Q: The target is a DUF4440 domain-containing protein from Alphaproteobacteria, and the binder is an antibody Fv.

Target: MDHSIEDIIRALENRRIAALVSADLAVLDSLLADDLVHVHGTGKIDDKEEYLRGVAGKYKFHAIQRGDLNIRVFGDLAIVTGRLSQTVSLQGNDRLIDVDAIVTQTWIRDKDDWKQNTCHTGAIST

Starting design: VH: QVQLVQSGAEVKKPGASVKVSCKAFGYTKDRDTVHWVRQAPGQGLEWVGWIFPSLDLTNYAQKFQGRVTMTRDTSISTAYMELSRLRSDDTAVYYCARRIVKPIIQVIWGQGTMVTVSS VL: DIQMTQSPSSVSASVGDRVTIACRASESVGSYLNWYQQRPGKAPQLLIYAASTLMSGVPSRFSGSGSGTDFTLTINSLQPEDFATYYCQQYLGLWTTFGGGTKLEIK

Structure prediction before any mutation:
Amino acid sequence: MDHSIEDIIRALENRRIAALVSADLAVLDSLLADDLVHVHGTGKIDDKEEYLRGVAGKYKFHAIQRGDLNIRVFGDLAIVTGRLSQTVSLQGNDRLIDVDAIVTQTWIRDKDDWKQNTCHTGAIST
Amino acid sequence: QVQLVQSGAEVKKPGASVKVSCKAFGYTKDRDTVHWVRQAPGQGLEWVGWIFPSLDLTNYAQKFQGRVTMTRDTSISTAYMELSRLRSDDTAVYYCARRIVKPIIQVIWGQGTMVTVSS
Amino acid sequence: DIQMTQSPSSVSASVGDRVTIACRASESVGSYLNWYQQRPGKAPQLLIYAASTLMSGVPSRFSGSGSGTDFTLTINSLQPEDFATYYCQQYLGLWTTFGGGTKLEIK
């Protein structure tokens, strides 16, 4: 049972990063909880609306890769911890910013769906 | 089952504006992205832009920047595309398409709206 | 802008033939590529997304392959209903572009 839920969460995270790279707002909206708290590596904190507006007009995600994911399931809660490497640029600027981080995320079962309601990006200084 | 019904054909003079509507029937939310795509007679498909209605976010192809406005009225499940300062080369069938992400990914198209621009 | 080039612009084939349609992007689009079918007088229909994933209800004789800049739509054992125009579309990021189309005609 827990392995089946772990497989579901891995698939959802893969879909989330693909949606970021393609700026697919409808898919992101479906994966993110309405009470989302997204903490960026800079310390900036976005709610769901701010985050989606950022994807739509502020950030271009060129590539996102995840390392091995540690997934712990507690009923209707899943906690995901793992490495994230991404390359982004800002609107109107061709300079690439590489981000290397340890990311902790929570996924909450909402009716028949799992949705991400926390993403905390712990930037790695080296 | 979701269906998109567009407003009827329009004949316009150069310099006028046209506003095409796209109403969704069946289960829909303003959380779907709505694309607008046009096709001139005998020509290929040309992307005009999209609207994400839940946040009123839009993105237009560079060719249409400054001439196109995409809006919505979520109370009646309707998206709109308005194209101003019409030219004869804007003559085309204008399609709306919705990307529905649940329960499975689907793309549903409207029937198309013929817009003819002639003097 | 990412430009999408389709080849050939048209192809004549017979029922039962295998047809391959190519699509080339001016820069890498990863796997963010769709294929559409448009029958005369009809709206386009999505056949394949993410370069190779068939939409529900699309016959298995259709397949897509490729990544980066070079993509292929293959139709095995053509059926009468397959005579249509096919478009590729890249959807990397906020902007999308269609290829010029490939018209598949009966020989």

How does the antibody sit?

A: The structures and effects discussed here come from a structural model and, though plausible, are unmeasured. Numbering is sequential along each chain.

The site is mostly helical. VH W50 and F52 cover target L25, VH L55 and L57 lie around target R53, and VL loops surround target V21 and S22. Salt bridges join VH R31 to target D29 and D34, VH R99 to target D24, and VH K102 to target D113.

Q: What happens with VH R31→L and VL G93→E?

A: The predicted effect is strongly negative, so the start remains the baseline. Leucine cannot keep arginine's CDR-H1 salt bridges, while glutamate adds bulk and charge where the CDR-L3 backbone hydrogen-bonds to target V21. No reliable pose emerges, and either change could be responsible.

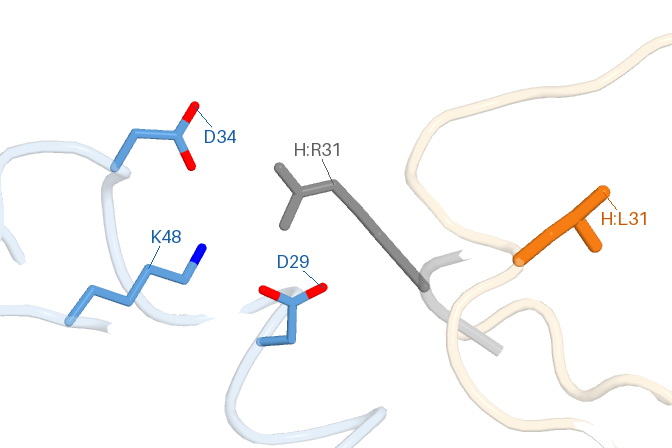
VH R31→L beside target D29, D34 and K48, with the old side chain gray, the new one orange and target residues blue. In every panel, a dashed line is a polar contact in that particular model; the discussion ignores those that don't recur across predictions.

Q: And VH S54→Y?

A: This is expected to help, and it becomes the baseline. The CDR-H2 serine has no lasting contact, and tyrosine only grazes target D29. Meanwhile, VH L55 loses its backbone hydrogen bond to target R53, so the contacts do not explain the gain.

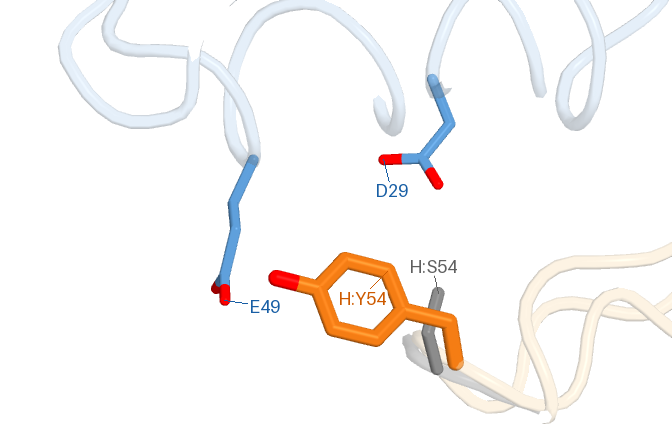
VH S54→Y near target D29 and E49.

Q: What about VH D32→N with VH F52→V?

A: The pair is expected to reduce affinity sharply and leaves the pose uncertain. VH D32 only brushes target A26, whereas the VH F52 ring in CDR-H2 spans target L25, A26 and D29. Valine may be too small to cover that surface, though the changes are not separated.

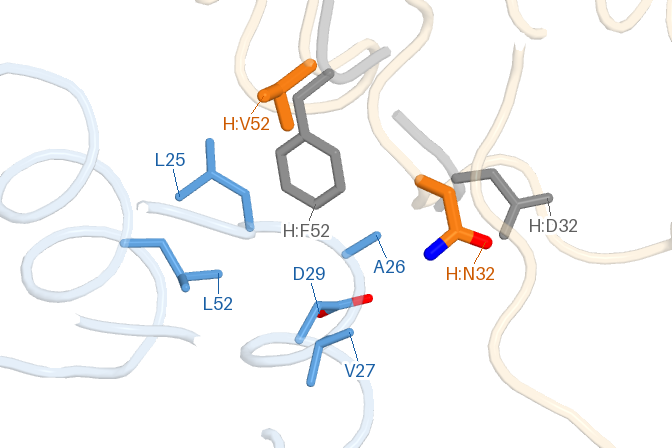
VH F52→V and D32→N laid onto the earlier pose, with target L25, A26, V27, D29 and L52.

Q: How do VH L57→I and VL Y32→I fare?

A: Their predicted effect is positive, and both carry forward. In CDR-H2, isoleucine keeps target L25 and R53 and adds A56. In CDR-L1, isoleucine retains target S22 but gives up A18 and V21. The VH L55 bond to target R53 returns, and VL G93 gains a backbone bond to target S22. These gains may outweigh the lost ring contacts, but neither change can take sole credit.

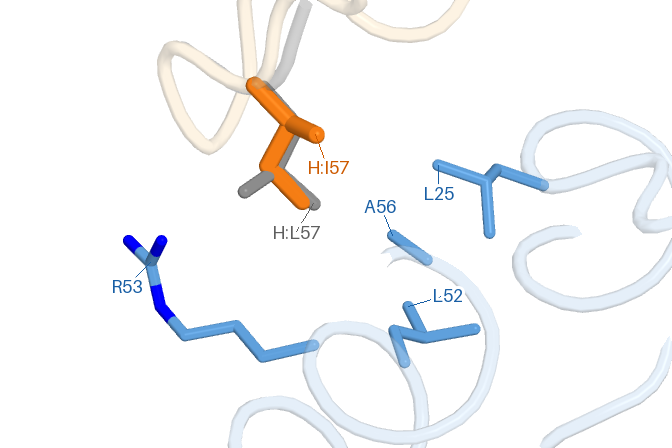
VH L57→I among target L25, L52, R53 and A56.

Q: What comes of VH K29→S with VL I32→F?

A: This design is expected to enhance affinity greatly and is the new baseline. Phenylalanine reaches target A18 and V21 as well as S22, plausibly because a flat, nonpolar ring covers this helical patch better than isoleucine. VH position 29, in CDR-H1, has no stable target contact before or after, though it could contribute indirectly.

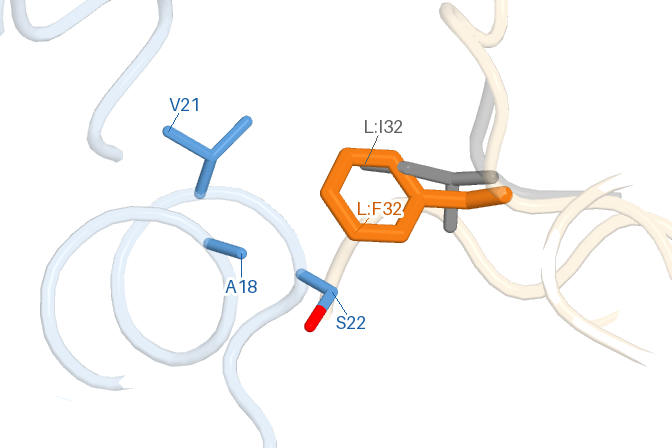
VL I32→F against target A18, V21 and S22.

Q: Suppose VH Y54→G accompanies VH L55→D?

A: That is expected to hurt badly, with no dependable pose. VH L55 rests against target E49 and L52, so aspartate would bring negative charge beside an acid and a hydrophobic residue. Glycine removes a glancing contact with target D29 and might also loosen CDR-H2.

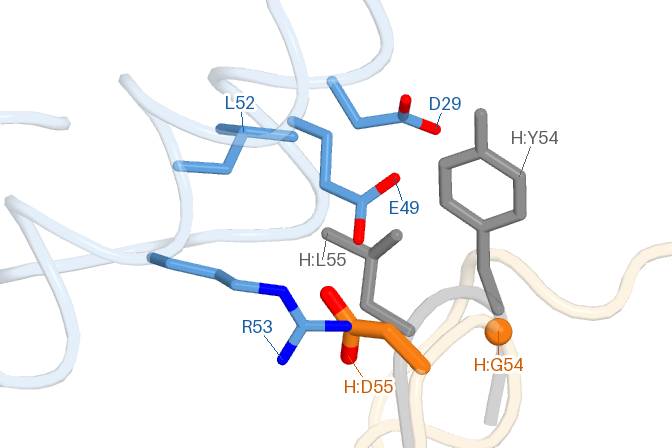
VH L55→D and Y54→G laid onto the earlier pose, with target D29, E49, L52 and R53.

Q: What does VL L92→T do?

A: The predicted effect is neutral, and the baseline keeps leucine. Its CDR-L3 packing against target V21 gives way to faint contacts with target V21, S22 and K60, suggesting that this packing is not essential.

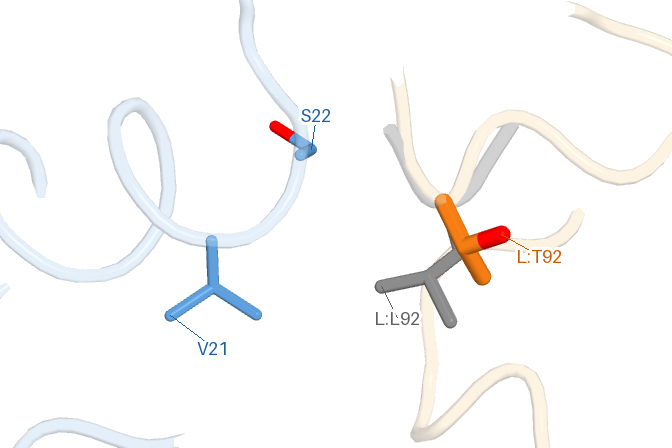
VL L92→T beside target V21 and S22.

Q: And VH F52→H?

A: A large loss of affinity is predicted. Histidine keeps target L25 but loses A26 and D29. As the only change, it suggests that this spot needs the broader, more hydrophobic face of phenylalanine, and that aromatic character alone is insufficient.

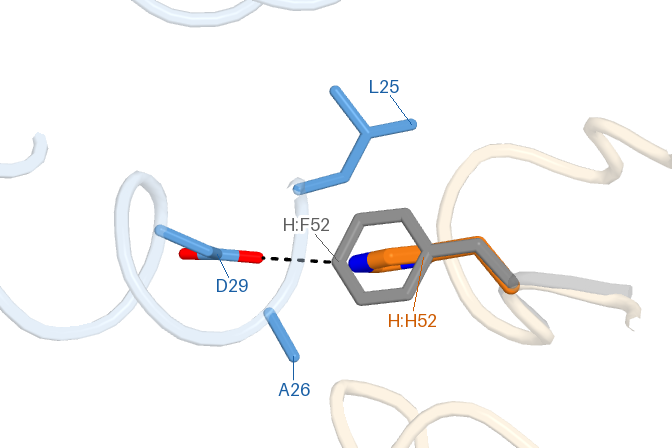
VH F52→H with target L25, A26 and D29.

Q: How about VH K102→P and VL L92→P?

A: Together they are expected to hurt. In CDR-H3, proline touches target S30 but forfeits the salt bridge to target D113, although it also removes a like charge near target K115. The VL contact shifts from target V21 to S22 and D24. The missing charge pair or proline's backbone constraints in either loop could explain the loss.

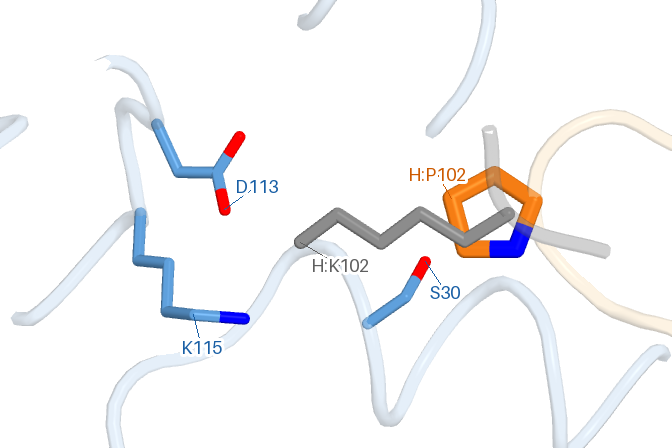
VH K102→P near target S30, D113 and K115.

Q: What if VH L55→D is paired with VL Y91→S?

A: The predicted effect is very negative, and the antibody sits differently. Aspartate abandons leucine's contacts with target E49, L52 and R53 for a salt bridge to target K58. In CDR-L3, a light touch on target S22 becomes a hydrogen bond to target E49. These new polar contacts apparently cannot make up for the original fit.

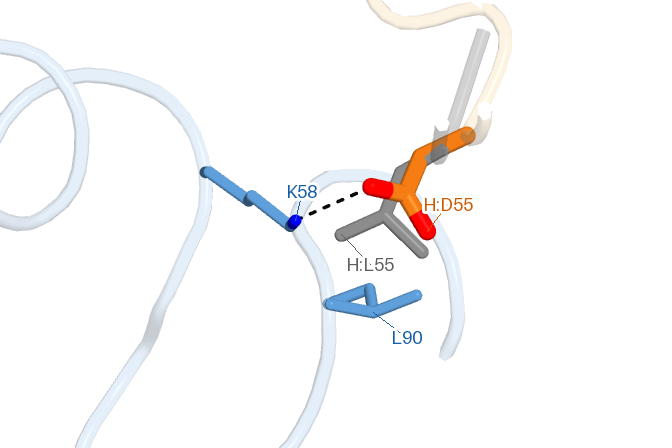
VH L55→D with target K58 and L90, the old binder laid onto the new pose.

Q: Where do VL F32→L and VL L92→I lead?

A: They are expected to reduce affinity. VL L32 holds target V21 and S22 but misses A18, while VL I92 still meets target V21. The VL G93 backbone bond also moves from target S22 to V21. Reduced coverage without the ring is a plausible cause, though not an isolated one.

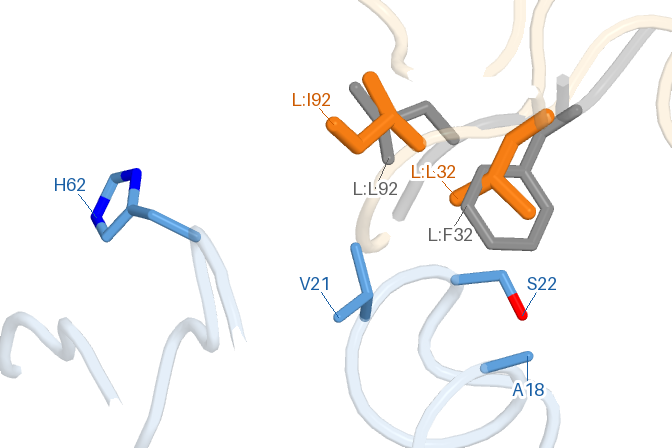
VL F32→L and L92→I with target A18, V21, S22 and H62.

Q: What is the outcome of VH R31→Y?

A: It is expected to hurt severely, and no convincing pose remains. In the baseline, arginine lies against target D29 and forms a salt bridge with it. Neutral tyrosine cannot replace that attraction, which seems to outweigh any repulsion from nearby target K48.

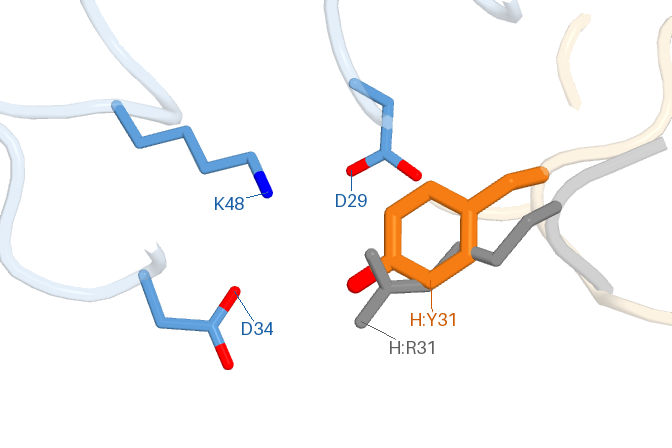
VH R31→Y beside target D29, D34 and K48.

Q: And VL F32→H with VL L92→R?

A: Here the predicted effect is negative. Histidine keeps target A18 and S22 but loses V21, which arginine touches as leucine does. Both changes make the surroundings of that hydrophobic valine more polar, and either may carry the cost.

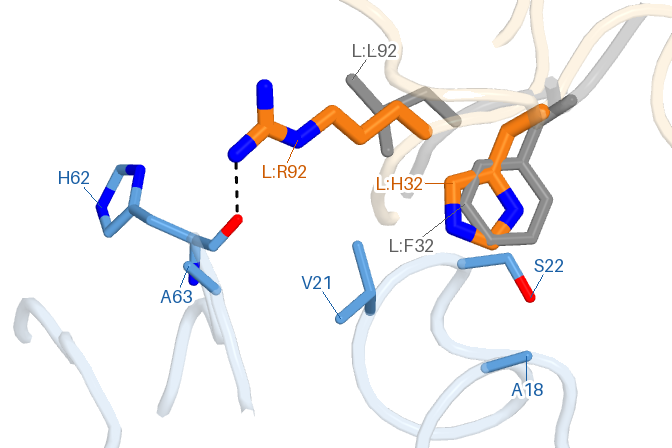
VL F32→H and L92→R with target A18, V21, S22, H62 and A63.

Q: How does VL L94→Y compare?

A: Affinity is expected to fall. This CDR-L3 tyrosine keeps target A23 and A56, adds target K60 and Q91, and hydrogen-bonds to the backbone of target V55 and Y59. VL Y91 also settles against target S22. However, VL L92 loses its packing on target V21, and the VL G93 bond switches from target S22 to V21. The larger ring may gain its contacts at the expense of the loop's fit.

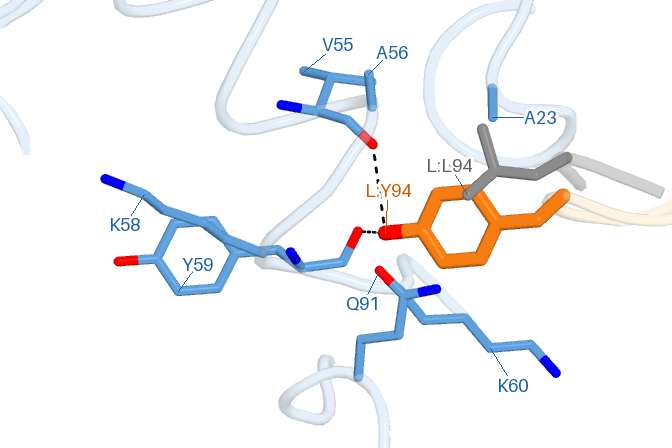
VL L94→Y among target A23, V55, A56, Y59, K60 and Q91.

Q: What about VL Y91→Q?

A: Essentially no change is predicted, so tyrosine stays. Both side chains merely skim target S22, consistent with a minor role at this position.

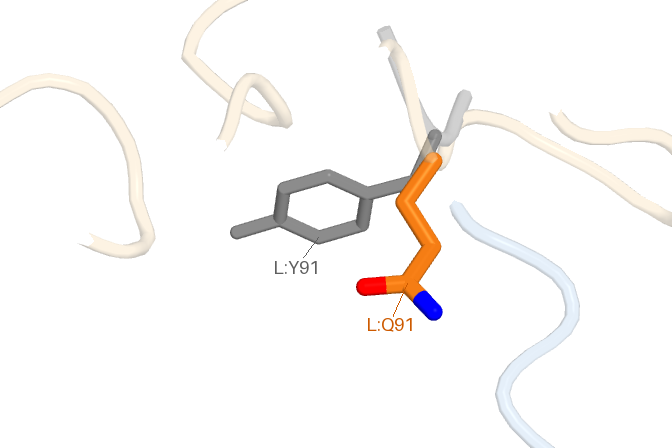
VL Y91→Q, with no target residue close enough to draw.

Q: Which design is best overall?

A: The one carrying VH K29→S, S54→Y and L57→I, plus VL Y32→F by way of isoleucine. It is expected to bind far better than the start, and its interface is modelled with confidence.

Its sequence: VH: QVQLVQSGAEVKKPGASVKVSCKAFGYTSDRDTVHWVRQAPGQGLEWVGWIFPYLDITNYAQKFQGRVTMTRDTSISTAYMELSRLRSDDTAVYYCARRIVKPIIQVIWGQGTMVTVSS VL: DIQMTQSPSSVSASVGDRVTIACRASESVGSFLNWYQQRPGKAPQLLIYAASTLMSGVPSRFSGSGSGTDFTLTINSLQPEDFATYYCQQYLGLWTTFGGGTKLEIK

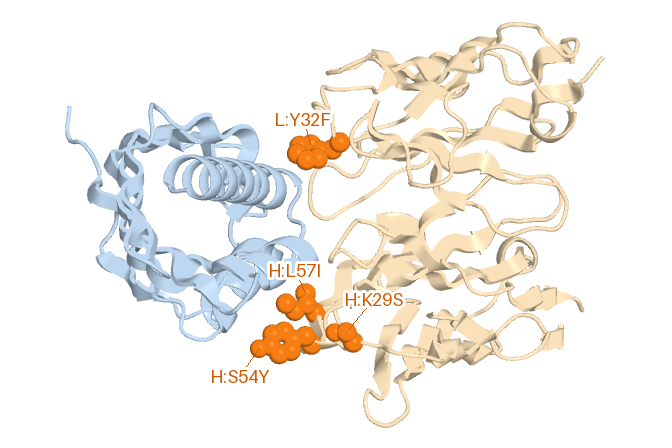
The whole final complex, with the target pale blue, the binder pale orange and side chains that differ from the start as orange spheres.

Q: What does this target want from a binder?

A: The predictions favor nonpolar coverage of its helices: phenylalanine at VH 52 over target L25 and A26, leucine at VH 55 against target L52, and leucine at VL 94 by target A23 and A56. The best design also has phenylalanine at VL 32 across target A18, V21 and S22, and isoleucine at VH 57, though these, like VH 55, are judged only through paired changes.

They also favor positive charge facing the target's acids, most clearly VH R31 at target D29 and probably VH K102 at target D113. VH W50, R99 and V101 make contacts too, but no design varies them. VL 91 and 92 tolerate glutamine and threonine respectively.

The predictions argue against a smaller side chain at VH 52, a neutral one at VH 31, aspartate at VH 55 and tyrosine at VL 94, even where a change brings new contacts.